# Changing a minibinder against a discoidin domain-containing protein

The binder covers a surface made mostly of β-strands, where leucine and isoleucine side chains lie among charged arginines and glutamates. This surface belongs to a discoidin domain-containing protein from Actinomycetes, and the sequence shown may be a single domain of it. Every structure and outcome here comes from a computed prediction of the interface, not from measurement.

Target sequence: MTHTQAPTALTLDIALGEPRQISRVDLHTLDTERYPASSVGLRDWDVQARVDGQWRTVAQVRGNTAGMARSDFAPVTADAVRVSALASNGANDYTRIIEIEVRP

Starting binder, 79 residues: DDDENSIRVRILLILELDKGGKIKSIEAEMEQYDGRKSKGKIRVRYDKDGNIVEEIVDDSGNVNELLEQLRKLVSQILQ

At the start, the binder's first strand pairs with a target strand: binder Ile7, Val9 and Ile11 form backbone hydrogen bonds with target Val102, Ile100 and Ile98. Binder Gln76 and Ile77, on a helix, meet target Thr11 and Leu10. Each design is compared with the parent sequence, meaning the best one up to that point.

1. Before I order L12I, does it hurt binding? Result: No, it is predicted to help greatly, and it enters the parent sequence. On the binder's first strand, Leu12 has no consistent target contact, whereas Ile12 rests against target Ile97. The binder also shifts, and its Leu13 gains a backbone hydrogen bond with target Arg96. Isoleucine branches at its β-carbon, a shape that favors strands, so it may both supply hydrophobic contact and help extend the pairing.

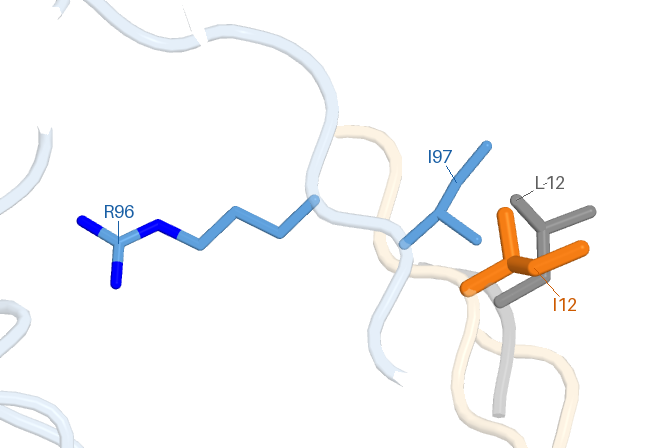
L12I with target Arg96 and Ile97, showing the old side chain in gray, the new one in orange and target residues in blue. In every panel, a dashed line is a polar contact in that particular model; some don't hold up in repeat predictions, and the text doesn't count them.

2. I need a binder at least as good as the parent sequence. Does I12Y clear that bar? Result: No, it is predicted to fall far short, so Ile12 stays. Isoleucine lies against target Ile97, but with tyrosine the binder cannot be placed reliably. The large ring may not fit, though there are no dependable contacts to confirm this.

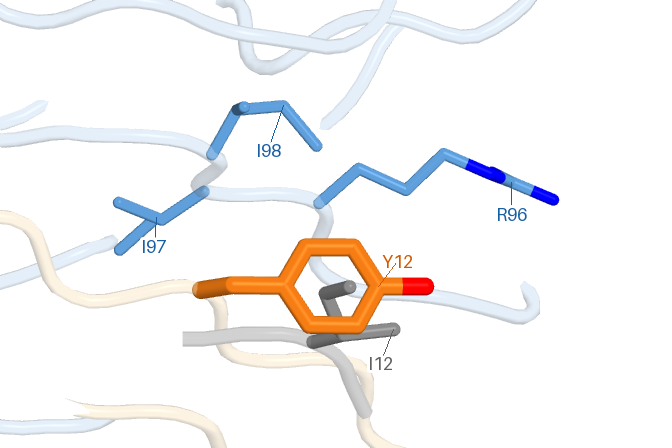
I12Y with target Arg96, Ile97 and Ile98.

3. Would R10Q compromise the binder's hold? Result: Yes, the predicted hold loosens, and Arg10 is kept. Both side chains reach from the first strand to touch target Glu99. Glutamine lacks arginine's positive charge, so weaker attraction to that acidic residue is a plausible cause.

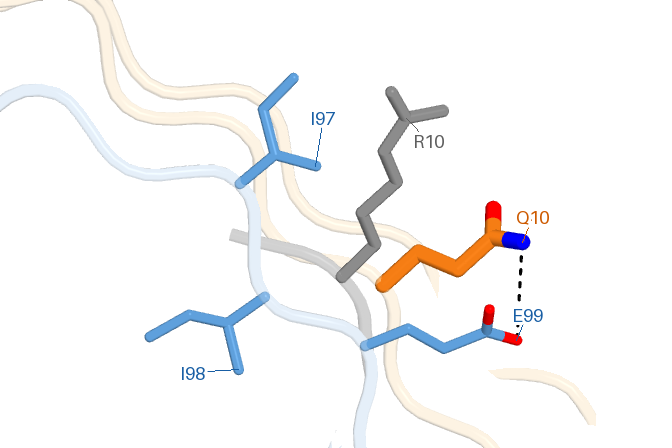
R10Q with target Ile97, Ile98 and Glu99.

4. Does binding survive L15V intact? Result: Yes, predicted binding improves, and the change is carried forward. Further along the first strand, binder Leu15 forms a backbone hydrogen bond with target Tyr94, while Val15 nestles against that residue. The compact, β-branched valine may suit both the strand and the space beside the tyrosine.

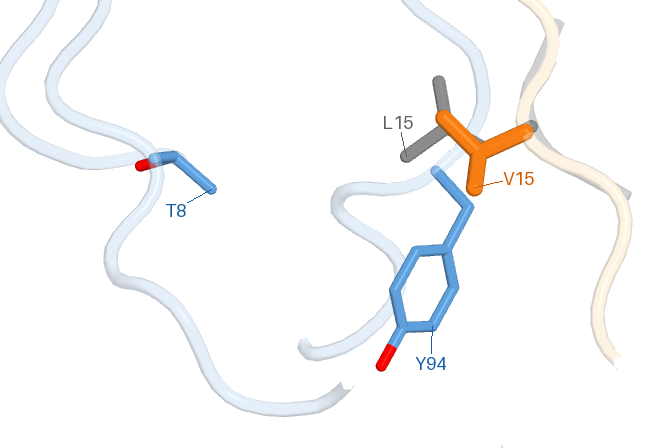
L15V with target Thr8 and Tyr94.

5. Is L13I positive, negative or null for affinity? Result: Null, by prediction, so the parent sequence keeps Leu13. Either residue at this first-strand position forms the backbone hydrogen bond with target Arg96, a bond that does not directly involve the side chain.

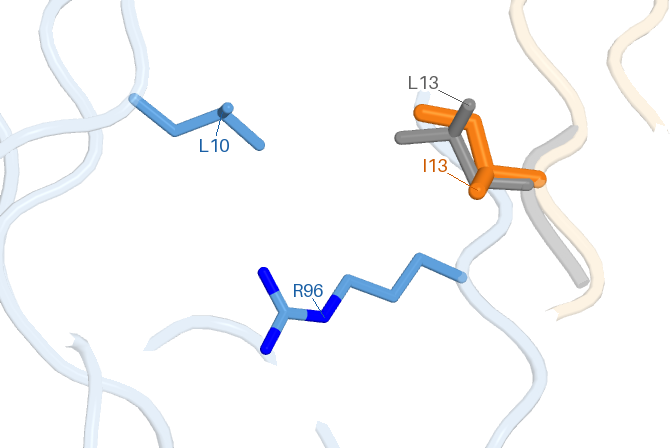
L13I with target Leu10 and Arg96.

6. What effect does G21K have on affinity? Result: No discernible effect is predicted, and Gly21 stays. This binder loop residue only grazes target Thr4, and the long, charged lysine does no more.

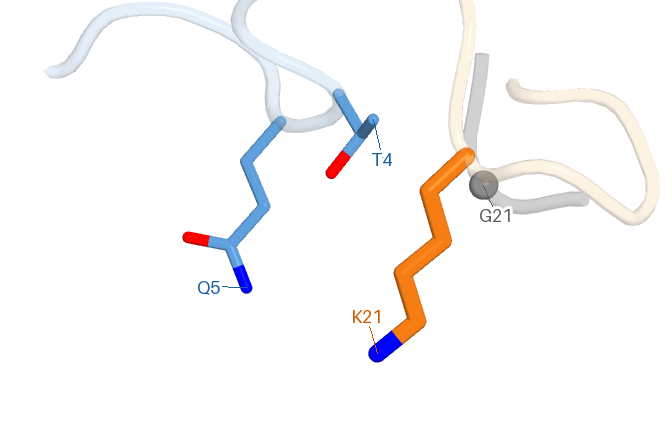
G21K with target Thr4 and Gln5.

7. Before V9Y goes on the order sheet, does it hurt binding? Result: Yes, predicted binding suffers badly, and Val9 is retained. Both first-strand residues lean on target Ile14 and share a backbone hydrogen bond with target Ile100, so the contacts alone do not explain the loss. Tyrosine may be too bulky for a spot that suits a small hydrophobic group.

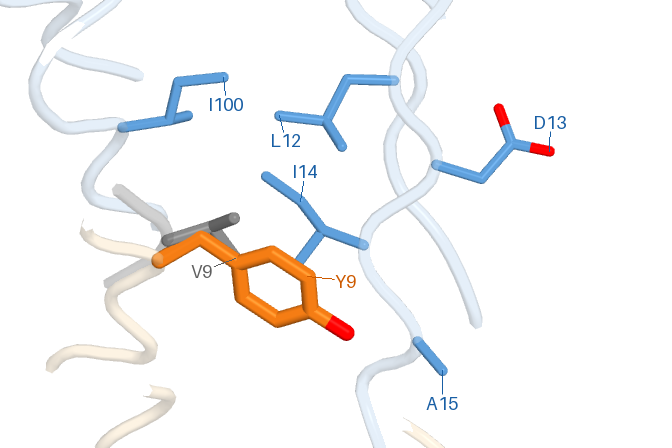
V9Y with target Leu12, Asp13, Ile14, Ala15 and Ile100.

8. Is the Q76E design at least as good as the parent sequence? Result: No, it is predicted to fall short and is set aside. On the binder's helix, Gln76 lies against target Leu10 and Thr11 and hydrogen-bonds to the Thr11 backbone. Glu76 keeps the Leu10 contact and a bond to that backbone but loses the close fit against Thr11, while binder Leu73 gains contact with target Leu10. A charge beside this hydrophobic residue may be less welcome than a neutral amide.

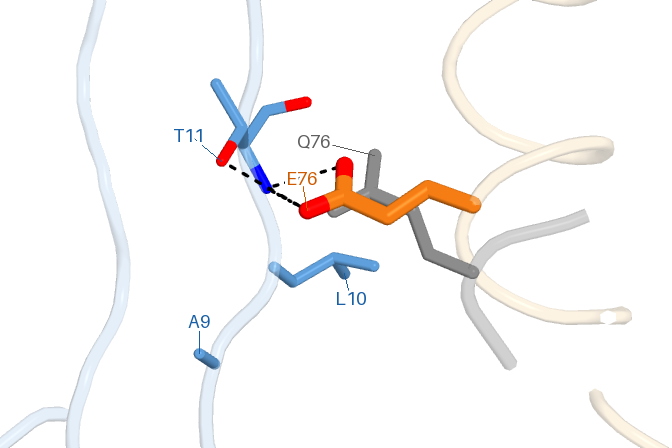
Q76E with target Ala9, Leu10 and Thr11.

9. Would Q76H compromise the hold on the target? Result: Yes, severely, according to the prediction, so Gln76 stays. Glutamine's contacts with target Leu10 and Thr11 give way to a complex too uncertain to interpret. Taken with Q76E, this suggests that the helix site prefers a flexible, neutral amide to either an acid or a ring.

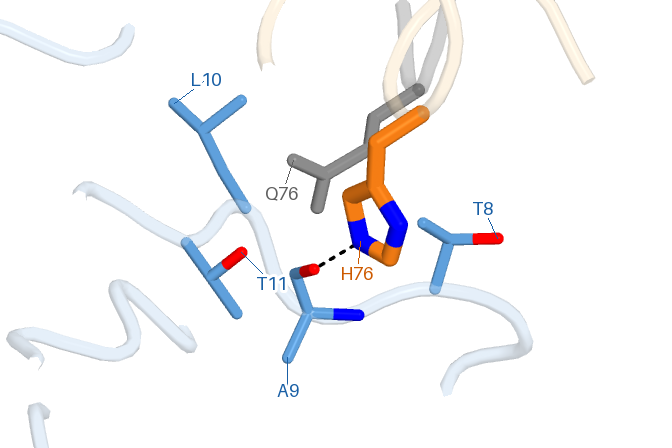
Q76H with target Thr8, Ala9, Leu10 and Thr11.

10. Does binding come through K22N intact? Result: Yes, modelled binding is about the same, and the parent sequence is unchanged. Neither lysine nor asparagine at this binder loop position makes lasting contact with the target, which probably explains the tolerance.

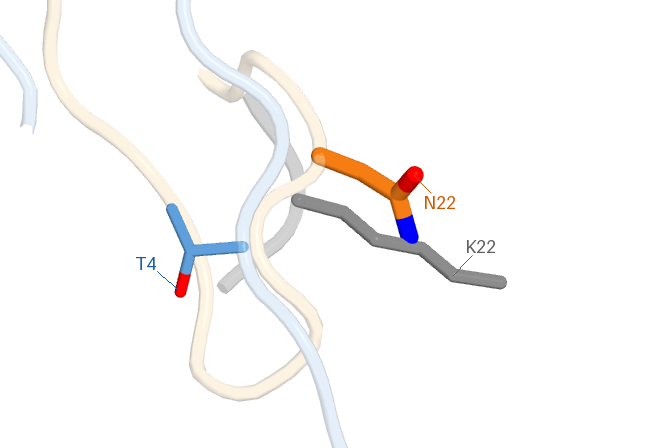
K22N with target Thr4.

11. How does K22M rate for affinity: positive, negative or null? Result: The prediction is null, and Lys22 stays. Methionine reaches from the binder's loop to target His3, where lysine has no regular partner. This contact near the end of the target chain seems to add little.

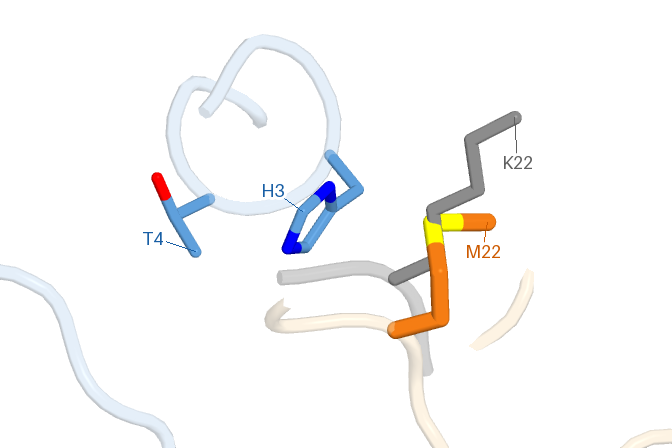
K22M with target His3 and Thr4.

12. How does I11V affect affinity? Result: Computed affinity hardly moves, so Ile11 remains. Both first-strand residues sit against target Leu12 and form a backbone hydrogen bond with target Ile98. Valine is one carbon smaller but still hydrophobic and β-branched, which appears to be enough.

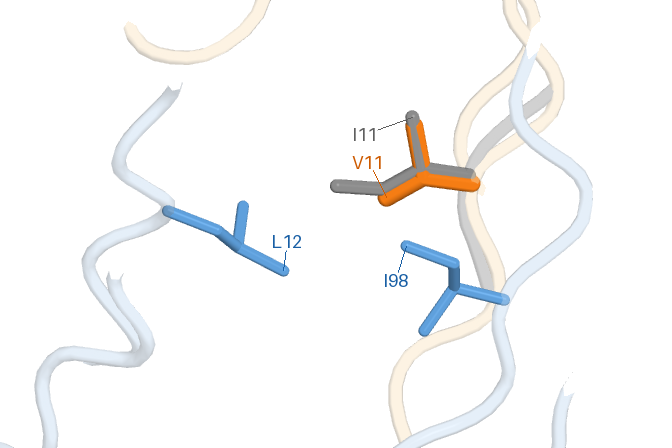
I11V with target Leu12 and Ile98.

13. Before I order K39R, does it hurt binding? Result: No, it is predicted to help, and it joins the parent sequence. On the binder's third strand, Lys39 has no settled target contact, but Arg39 hydrogen-bonds to the backbone of target Ala15. Arginine's longer reach and extra hydrogen-bond donors probably allow this. The gain comes even though Arg39 lies near the similarly positive target Arg20 and binder Arg10 loses its contact with target Glu99.

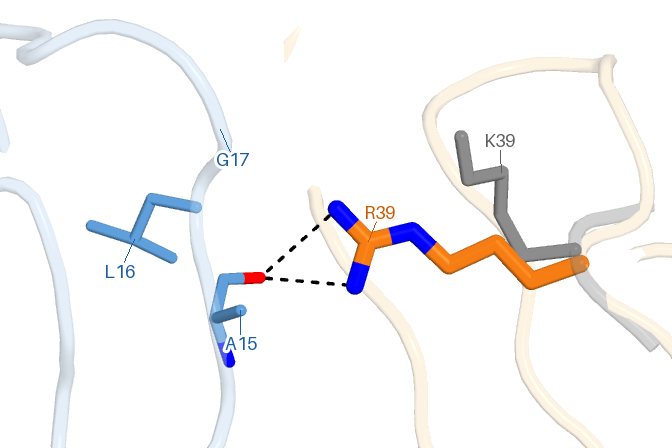
K39R with target Ala15, Leu16 and Gly17.

14. Does I12L meet the bar set by the parent sequence? Result: No, predicted binding falls short, and Ile12 is kept. Restoring the original leucine on the first strand reduces close packing against target Ile97 to a glancing touch. The two side chains are isomers, so shape, more than hydrophobicity, seems to decide this position.

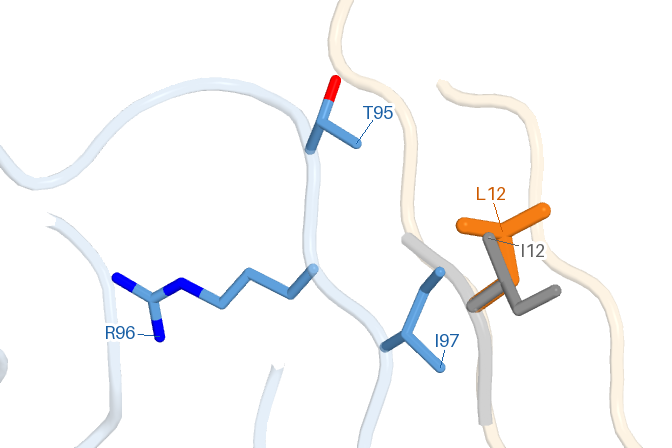
I12L with target Thr95, Arg96 and Ile97.

15. Would L13I compromise the hold now that the parent sequence carries Arg39? Result: Yes, the modelled hold weakens, so Leu13 stays. The backbone hydrogen bond with target Arg96 persists, leaving no visible cause in the contacts. The same change is neutral in design 5, so its effect may depend on the rest of the binder, or may reflect variation between predictions.

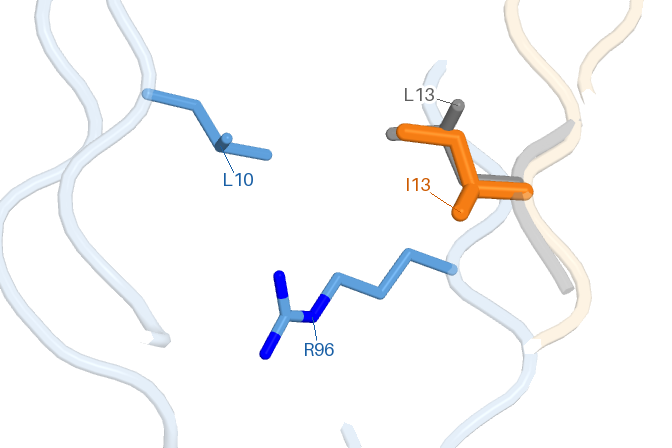
L13I with target Leu10 and Arg96.

16. Does binding survive D3E intact? Result: Yes, it is expected to stay about level, and the change is not adopted. In the binder's opening loop, Asp3 just brushes target Arg103, and Glu3 finds no stable partner. Binder Arg8 meanwhile trades contact with target Glu101 for Glu99, exchanging one acidic neighbor for another with little apparent consequence.

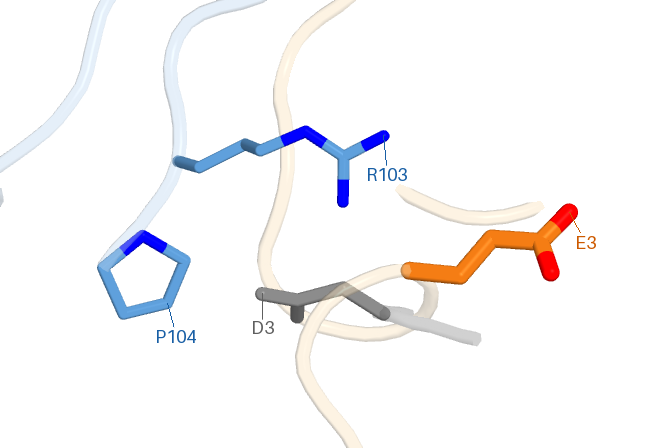
D3E with target Arg103 and Pro104.

The best design overall is L12I+L15V+K39R, which is predicted to bind far better than the starting binder and has a confidently modelled interface.

Final sequence: DDDENSIRVRIILIVELDKGGKIKSIEAEMEQYDGRKSRGKIRVRYDKDGNIVEEIVDDSGNVNELLEQLRKLVSQILQ

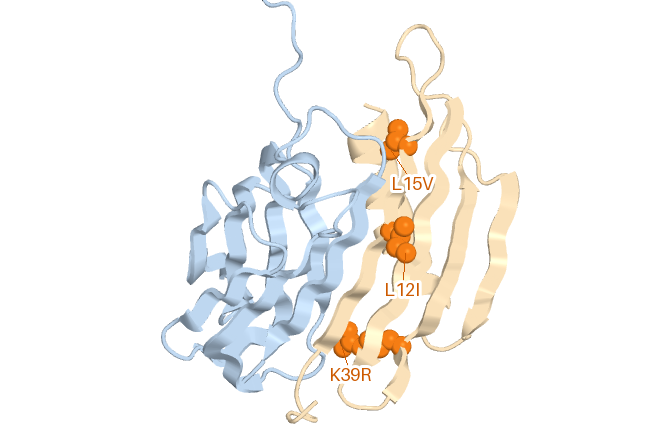
The whole final complex, with the target in pale blue, the binder in pale orange and the side chains changed by L12I+L15V+K39R as orange spheres.

What does this target want from a binder? The predictions favor an extended strand pairing, in which binder positions 7, 9, 11, 13 and 15 bond to the backbone of target Val102, Ile100, Ile98, Arg96 and Tyr94. Along that strand they favor modestly sized hydrophobic side chains: valine at 9 against target Ile14, isoleucine or valine at 11 against target Leu12, isoleucine at 12 against target Ile97, and valine at 15 against target Tyr94. Branching at the β-carbon does not help everywhere, as leucine is the safer choice at 13. Around this core they favor arginine at binder positions 10 and 39, the latter reaching the backbone of target Ala15, and glutamine at 76 beside target Leu10 and Thr11.

The predictions argue against tyrosine at binder position 9 or 12, leucine at 12, glutamine at 10, and glutamate or histidine at 76. The changes tried at binder loop positions 3, 21 and 22 make little predicted difference.